# Designing a minibinder for a cytidyltransferase-like protein

The target is a cytidyltransferase-like domain-containing protein from the Parcubacteria group.

Target sequence: MLPDTIAEPIKGKKVMVFGVFDGLHEGHRSFLSQARGLGDYVIAVVARDEVVEKLKGRSPLRPLESRIEELRKSGVIGEAVAGDTEPGRYSMVEAHRPAVIAFGYDQDALRADFMSRLDRFDFQIDVLVLKSFEPEKYHSSRMR

Starting binder sequence: MSRARLIGREIIRLDGYLVPVEAYGSPDTDRIILLVPAVRDPDGEEADYFAARSVRRRDDSAEAIYREMREFAEAALRQ

All structures and binding outcomes here come from computation, not from measurement.

## The paired strands and the neighbouring loop

The first variant combines M1L, I33Q, F50Y and A52L. In the starting binder, M1 touches target S116, I33 lies against L118 and D119, and F50 covers R111, M115, V127 and V129. Binder A52 meets target M115 and forms a backbone hydrogen bond with V127. The combination appears strongly detrimental to predicted binding.

The binder shifts: its Q33 only grazes target M115, Y50 retains just V129, and L1 makes no lasting contact. Binder L52 keeps the backbone bond. Lost hydrophobic contact is a plausible cause, but no single substitution can be blamed.

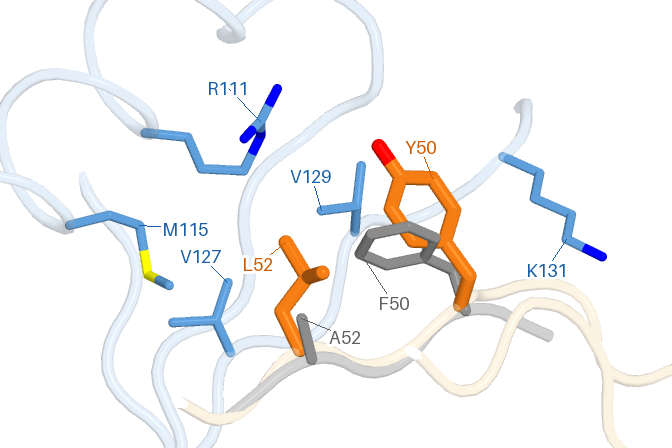
F50Y and A52L near target R111, M115, V127 and V129, with the old binder overlaid on the new pose, old side chains in gray, new ones in orange and target residues in blue. Each close-up shows one of several predicted models, with close polar atoms joined by dashes; the discussion ignores those that don't recur across predictions.

T29D changes a binder loop residue that rests against target D119. The model rates this as likely a much poorer binder than the parent sequence, the best design so far. The new aspartate sits close to D119, and binder R31 and S54 lose contacts with target F123. Repulsion between neighbouring carboxylates is the likely reason.

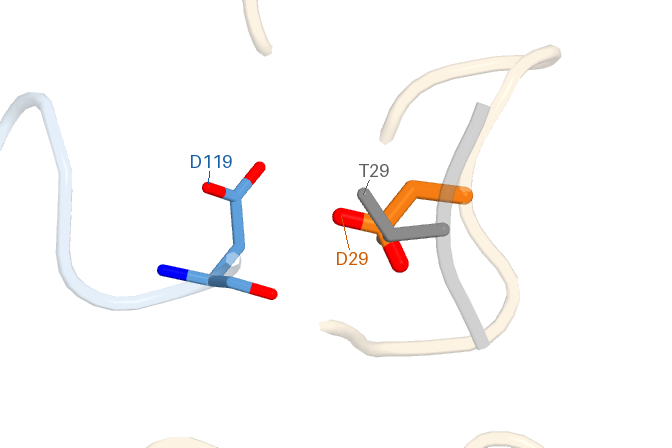
T29D beside target D119.

## The C-terminus and the hydrophobic surface

Q79Y replaces the binder's C-terminal glutamine, which touches only target L128. Under Q79Y, the interface is predicted to become stronger. The tyrosine reaches target L38, V100, D126 and L128 and hydrogen-bonds to D126. Its ring probably buries nonpolar surface that glutamine leaves exposed, while its polar character suits the nearby aspartate. Q79Y joins the parent sequence.

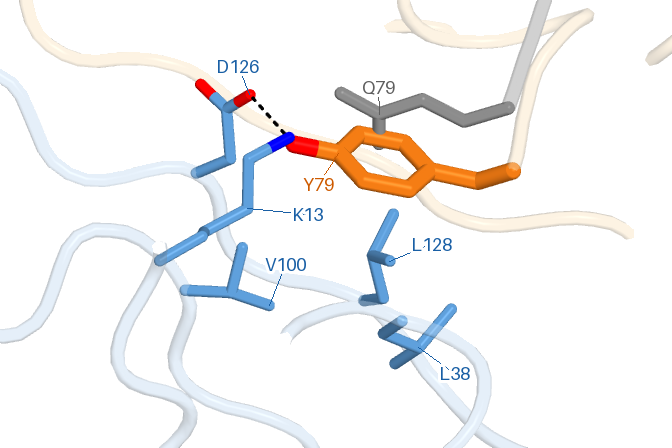
Q79Y with target K13, L38, V100, D126 and L128.

The next variant carries D28R, L35V, Y49F and F50W. Binder D28 and L35 have no lasting target contacts, Y49 grazes target L128, and F50 covers R111, M115, V127 and V129. In the model, the set appears beneficial to binding.

Binder W50 covers the same residues, though without the backbone bond that F50 made to target V129. Binder S26 and T29 now hydrogen-bond to target D119, and R28 lies near the like-charged R120. V35 and F49 engage the target no more than their predecessors. The larger ring may bury more surface, or removing an acid may help the loop approach D119, but the effects cannot be separated. All four substitutions are carried forward.

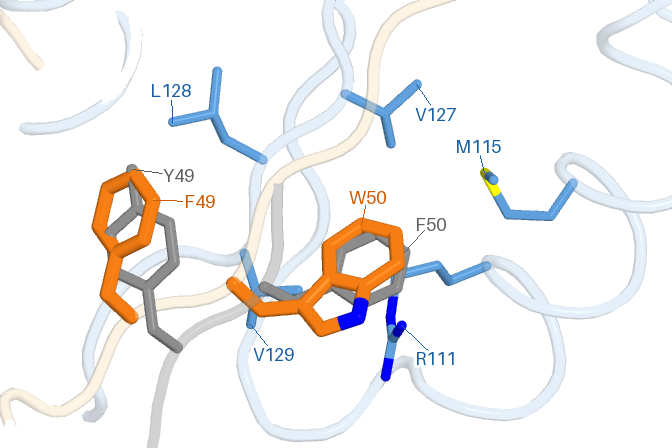
F50W and Y49F with target R111, M115, V127, L128 and V129.

## The loop and strand facing target D119

R28Y replaces the binder arginine that lies near target R120. The result is likely on par with the parent sequence in predicted binding. Tyrosine finds no stable contact, so neither the arginine nor its apparent charge repulsion seems to matter much. R28 stays.

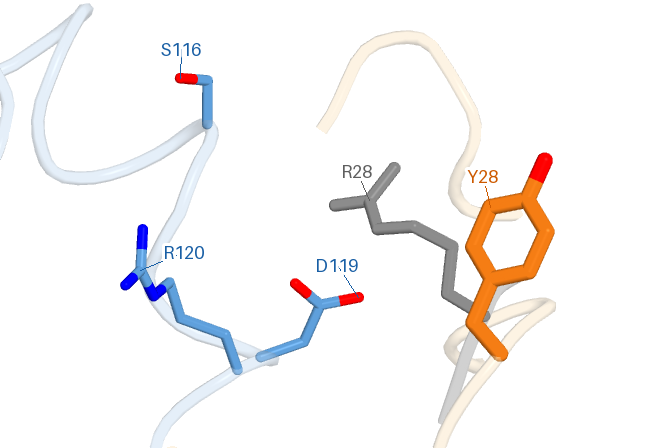
R28Y near target S116, D119 and R120.

Another variant joins R28P, R31Q, I33P and D48T. Binder R31 lies along target D119, D122 and F123 and hydrogen-bonds to the F123 backbone, while I33 contacts L118 and D119. Binder R28 is near target R120, and D48 brushes K131. Under these substitutions, the interface is expected to become much weaker.

The binder moves, its Q31 keeps only target D119, and neither proline engages the target. T48 still brushes target K131, but the loop's hydrogen bonds to D119 disappear. Proline lacks a backbone NH and may distort the strand at binder position 33, although it is not tested alone.

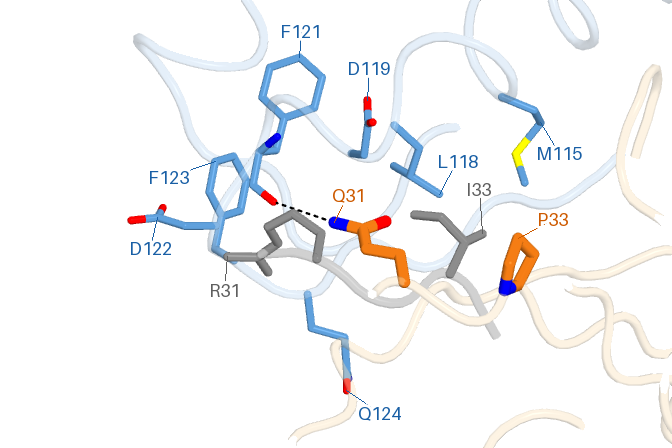
R31Q and I33P with target L118, D119, D122 and F123.

S26R alters a binder serine that touches and hydrogen-bonds to target D119. It appears inconsequential for predicted binding. The arginine forms a salt bridge with D119 and a hydrogen bond to the target S116 backbone, while binder T29 loses its bond to D119. Gains and losses may cancel, and an exposed salt bridge often adds little because water competes for both charges. S26 is retained.

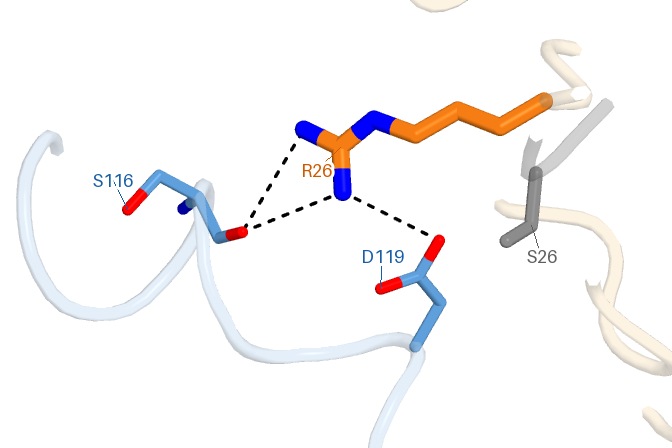
S26R with target S116 and D119.

R31M, D48L, A51R and F72L come together. Binder R31 spans target D119, D122 and F123, and A51 contacts L128; binder D48 and F72 lightly touch K131 and D126, respectively. This is likely a far poorer binder than the parent sequence, according to the model.

Binder R51 gains a salt bridge with target D126, but M31 loses D119 and the bond to the F123 backbone. Binder L48 and L72 make no lasting contact, S26 and T29 lose their bonds to target D119, and Y79 leaves V100. The new salt bridge presumably cannot offset these scattered losses.

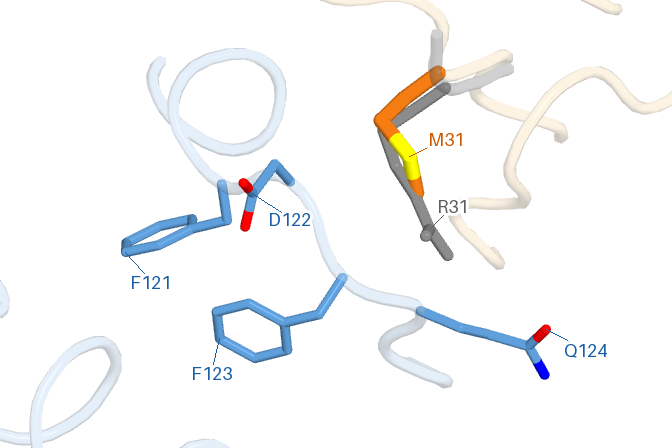
R31M near target F121, D122, F123 and Q124, with the old binder overlaid on the new pose.

## The strand alongside target I125 and V127

A52V enlarges a binder residue that contacts target M115 and pairs its backbone with V127. Under A52V, the modelled interface becomes weaker. Valine preserves both interactions, yet binder S26 and T29 lose their hold on target D119. Valine normally suits a strand, so the likelier problem is space: its branched side chain may nudge the binder enough to loosen the loop. Alanine remains.

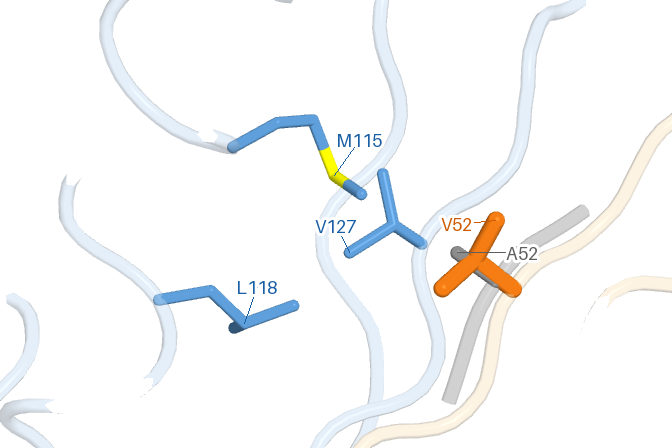
A52V with target M115, L118 and V127.

R53T removes a binder arginine that touches target Q124 and forms a salt bridge with D126. The substitution appears neutral for computed binding. Threonine hydrogen-bonds to target Q124, D126 and the I125 backbone, while binder S54 loses its backbone bond to I125. The salt bridge seems dispensable when other polar contacts replace it. The parent sequence keeps R53.

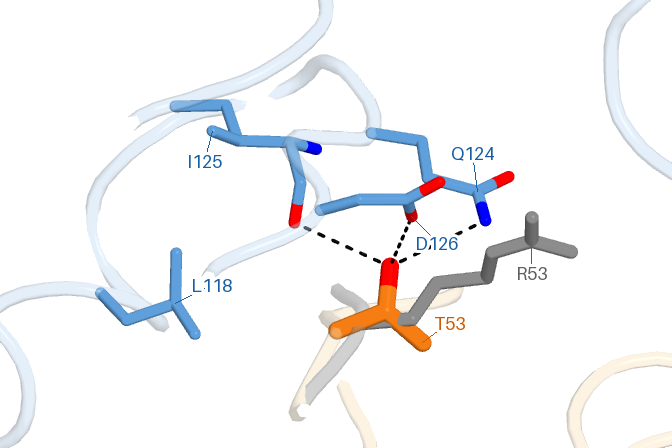
R53T with target L118, Q124, I125 and D126.

The next combination is R31L, A52E, R53L and Y79W. Binder R31 contacts target D119, D122 and F123; A52 meets M115 and V127; R53 engages Q124 and D126; and Y79 spans L38, V100, D126 and L128. The prediction is likely a much poorer binder than the parent sequence.

The model cannot place this variant reliably, so its contacts offer no explanation. Chemically, glutamate seems ill suited to the nonpolar surroundings of binder position 52, and the leucines remove side chains able to hydrogen-bond.

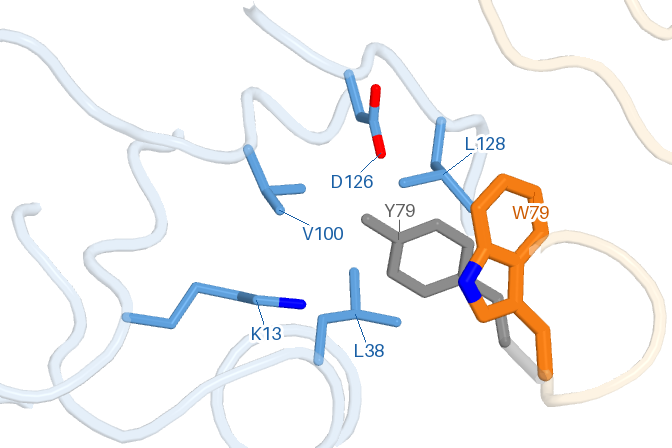
Y79W near target L38, V100, D126 and L128, with the variant overlaid on the parent sequence's pose.

A51M, A52I, R53K and S54L rewrite a continuous stretch of the binder strand. A51 touches target L128, A52 meets M115 and V127, R53 engages Q124 and D126, and S54 contacts L118 while pairing with the I125 backbone. Under this set, the interface is predicted to become far weaker.

The binder shifts position. Its M51 keeps target L128 and I52 adds R111, but K53 loses the salt bridge and L54 loses the backbone pairing. The loop's bonds to target D119 also go, although binder R31 gains a salt bridge there. Crowding at positions 52 and 54 would fit the A52V result, without being established by this mixture.

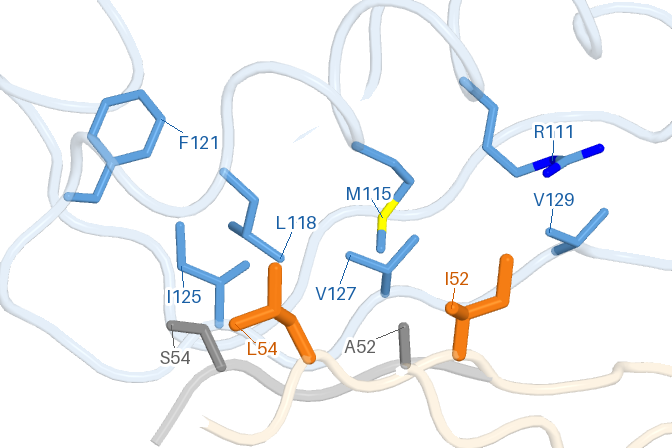
A52I and S54L with target R111, M115, L118, I125 and V127.

## The patch around target D126 and L128

Consider T29N, V55L, R57L and Y79F. Binder T29 hydrogen-bonds to the target D119 backbone, V55 touches Q124, and R57 has no stable contact. Binder Y79 covers target L38, V100 and L128 and hydrogen-bonds to D126. Together the substitutions appear detrimental to modelled binding.

Binder F79 retains target L38, D126 and L128 but loses V100 and the hydrogen bond. Binder L55 keeps target Q124, L57 stays uninvolved, and both N29 and S26 lose D119. The tyrosine hydroxyl may matter, but the loosened loop is an equally plausible cause.

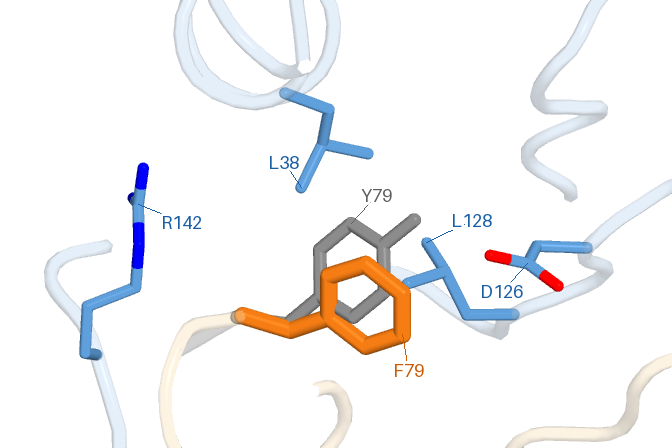
Y79F with target L38, D126, L128 and R142, with the old binder overlaid on the new pose.

Another variant carries R13D, Y66L, E74R and Y79R. Among these binder residues, only Y79 consistently touches the target, at L38, V100, D126 and L128. It is predicted to be likely a poorer binder than the parent sequence.

Binder R79 keeps only target L128 and forms no salt bridge with D126, while the other new residues remain out of contact. Losing the aromatic ring is the most direct explanation, though the other substitutions could affect the binder's fold.

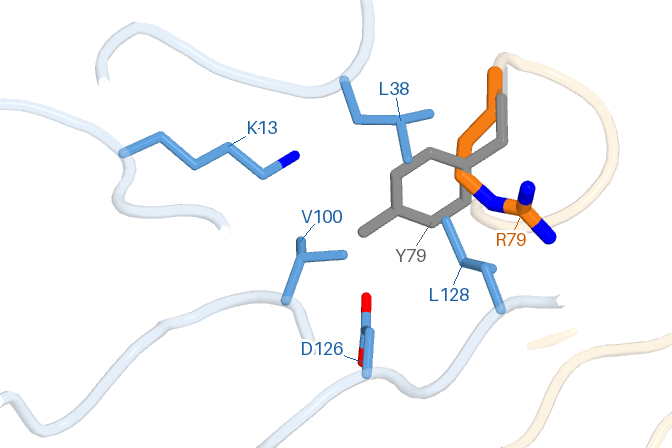
Y79R with target K13, L38, V100, D126 and L128.

S26L, R31D, A52K and Y79E are introduced together. Binder S26 bonds to target D119, R31 spans D119, D122 and F123, A52 meets M115 and V127, and Y79 covers the patch around L128. Under these substitutions, the computed interface becomes much weaker.

No trustworthy binding arrangement emerges, so any reason rests on chemistry alone. In the parent sequence's geometry, binder D31 and E79 would face target aspartates, and K52 would put a long, charged side chain into a tight nonpolar space.

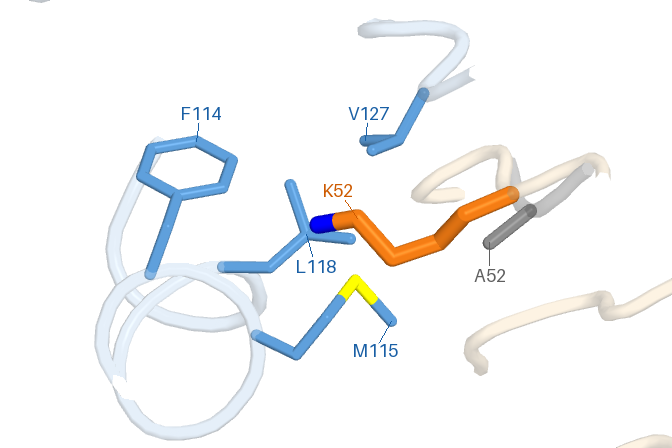
A52K near target F114, M115, L118 and V127, with the variant overlaid on the parent sequence's pose.

## The rim and its neighbouring contacts

R78A shortens a binder helix residue with no lasting target contact. It appears inconsequential for binding in the model. Alanine also stays clear of the target, suggesting that this side chain contributes little despite being next to Y79. The substitution is not carried forward.

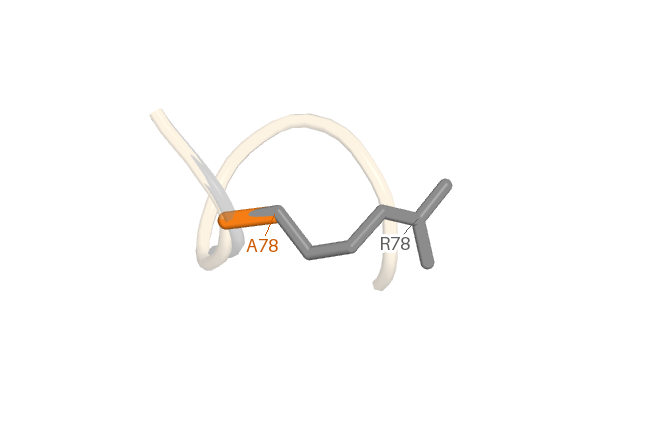
R78A, with no target residue close enough to be drawn.

R28L returns to the binder arginine near target R120. Predicted binding is likely on par with the parent sequence. Leucine merely grazes R120, and together with R28Y this suggests a tolerant position. R28 is kept.

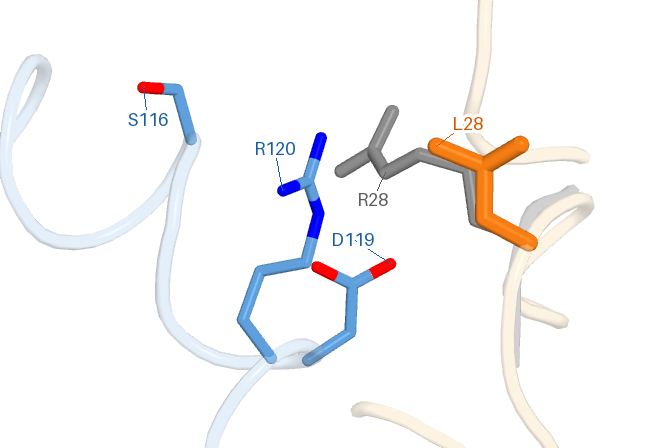
R28L near target S116, D119 and R120.

R28H, A52P, F72L and Y79S form another set. Binder R28 neighbours target R120, A52 meets M115 and pairs with V127, F72 brushes D126, and Y79 covers L38, V100, D126 and L128. Under this combination, the interface is expected to become far weaker.

The binder adopts a different orientation, and none of the new residues holds a target contact. Proline cannot donate a backbone hydrogen bond for strand pairing, and serine cannot cover the surface that tyrosine does. Either or both could explain the result.

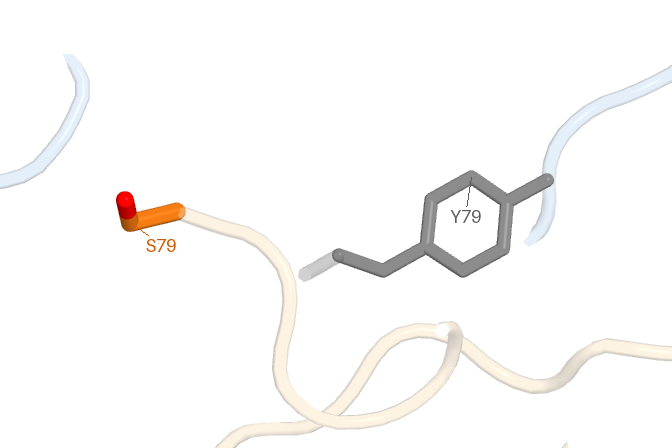
Y79S with the old binder overlaid on the new pose and no target residue close enough to be drawn.

## What the target asks of a binder

The best design overall carries D28R, L35V, Y49F, F50W and Q79Y. It is predicted to bind better than the starting sequence, and its interface is modelled with confidence.

Final binder sequence: MSRARLIGREIIRLDGYLVPVEAYGSPRTDRIILVVPAVRDPDGEEADFWAARSVRRRDDSAEAIYREMREFAEAALRY

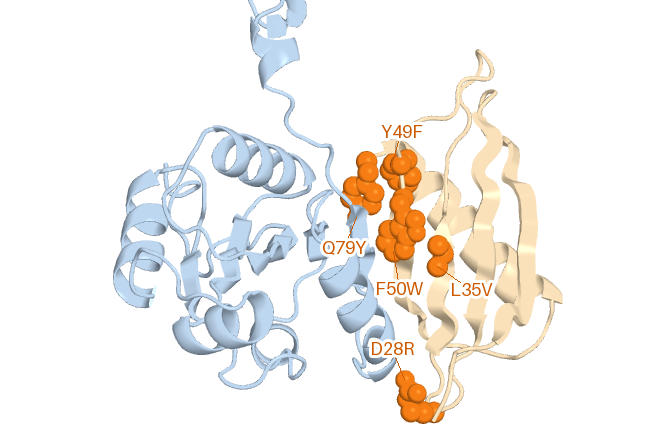
The final complex, with the target in pale blue, the binder in pale orange and side chains that differ from the start as orange spheres.

The predictions favor a binder strand that pairs with target I125 and V127 through the backbones of S54 and A52. Position 52 does best as alanine, since even valine lowers predicted binding. A small residue at 54 also looks prudent, although it is never changed alone. Binder position 53 accepts arginine or threonine, both able to make polar contacts with target D126.

Aromatic side chains flank this pairing. Binder W50 covers target R111, M115, V127 and V129, though its advantage over phenylalanine is not isolated. Tyrosine at binder position 79 is the best-supported gain, combining nonpolar contact at target L38, V100 and L128 with a hydrogen bond to D126.

Around target D119, the predictions favor hydrogen-bond donors such as binder S26 and T29. The neighbouring R31 and the hydrophobic I33, which reaches target L118, look worth keeping, although they are only changed in combinations. Binder positions 28 and 78 tolerate the single substitutions tried. The main things to avoid are an acid at binder position 29, added bulk at 52 and, on less direct evidence, proline in the contacting strands or loss of the tyrosine at 79.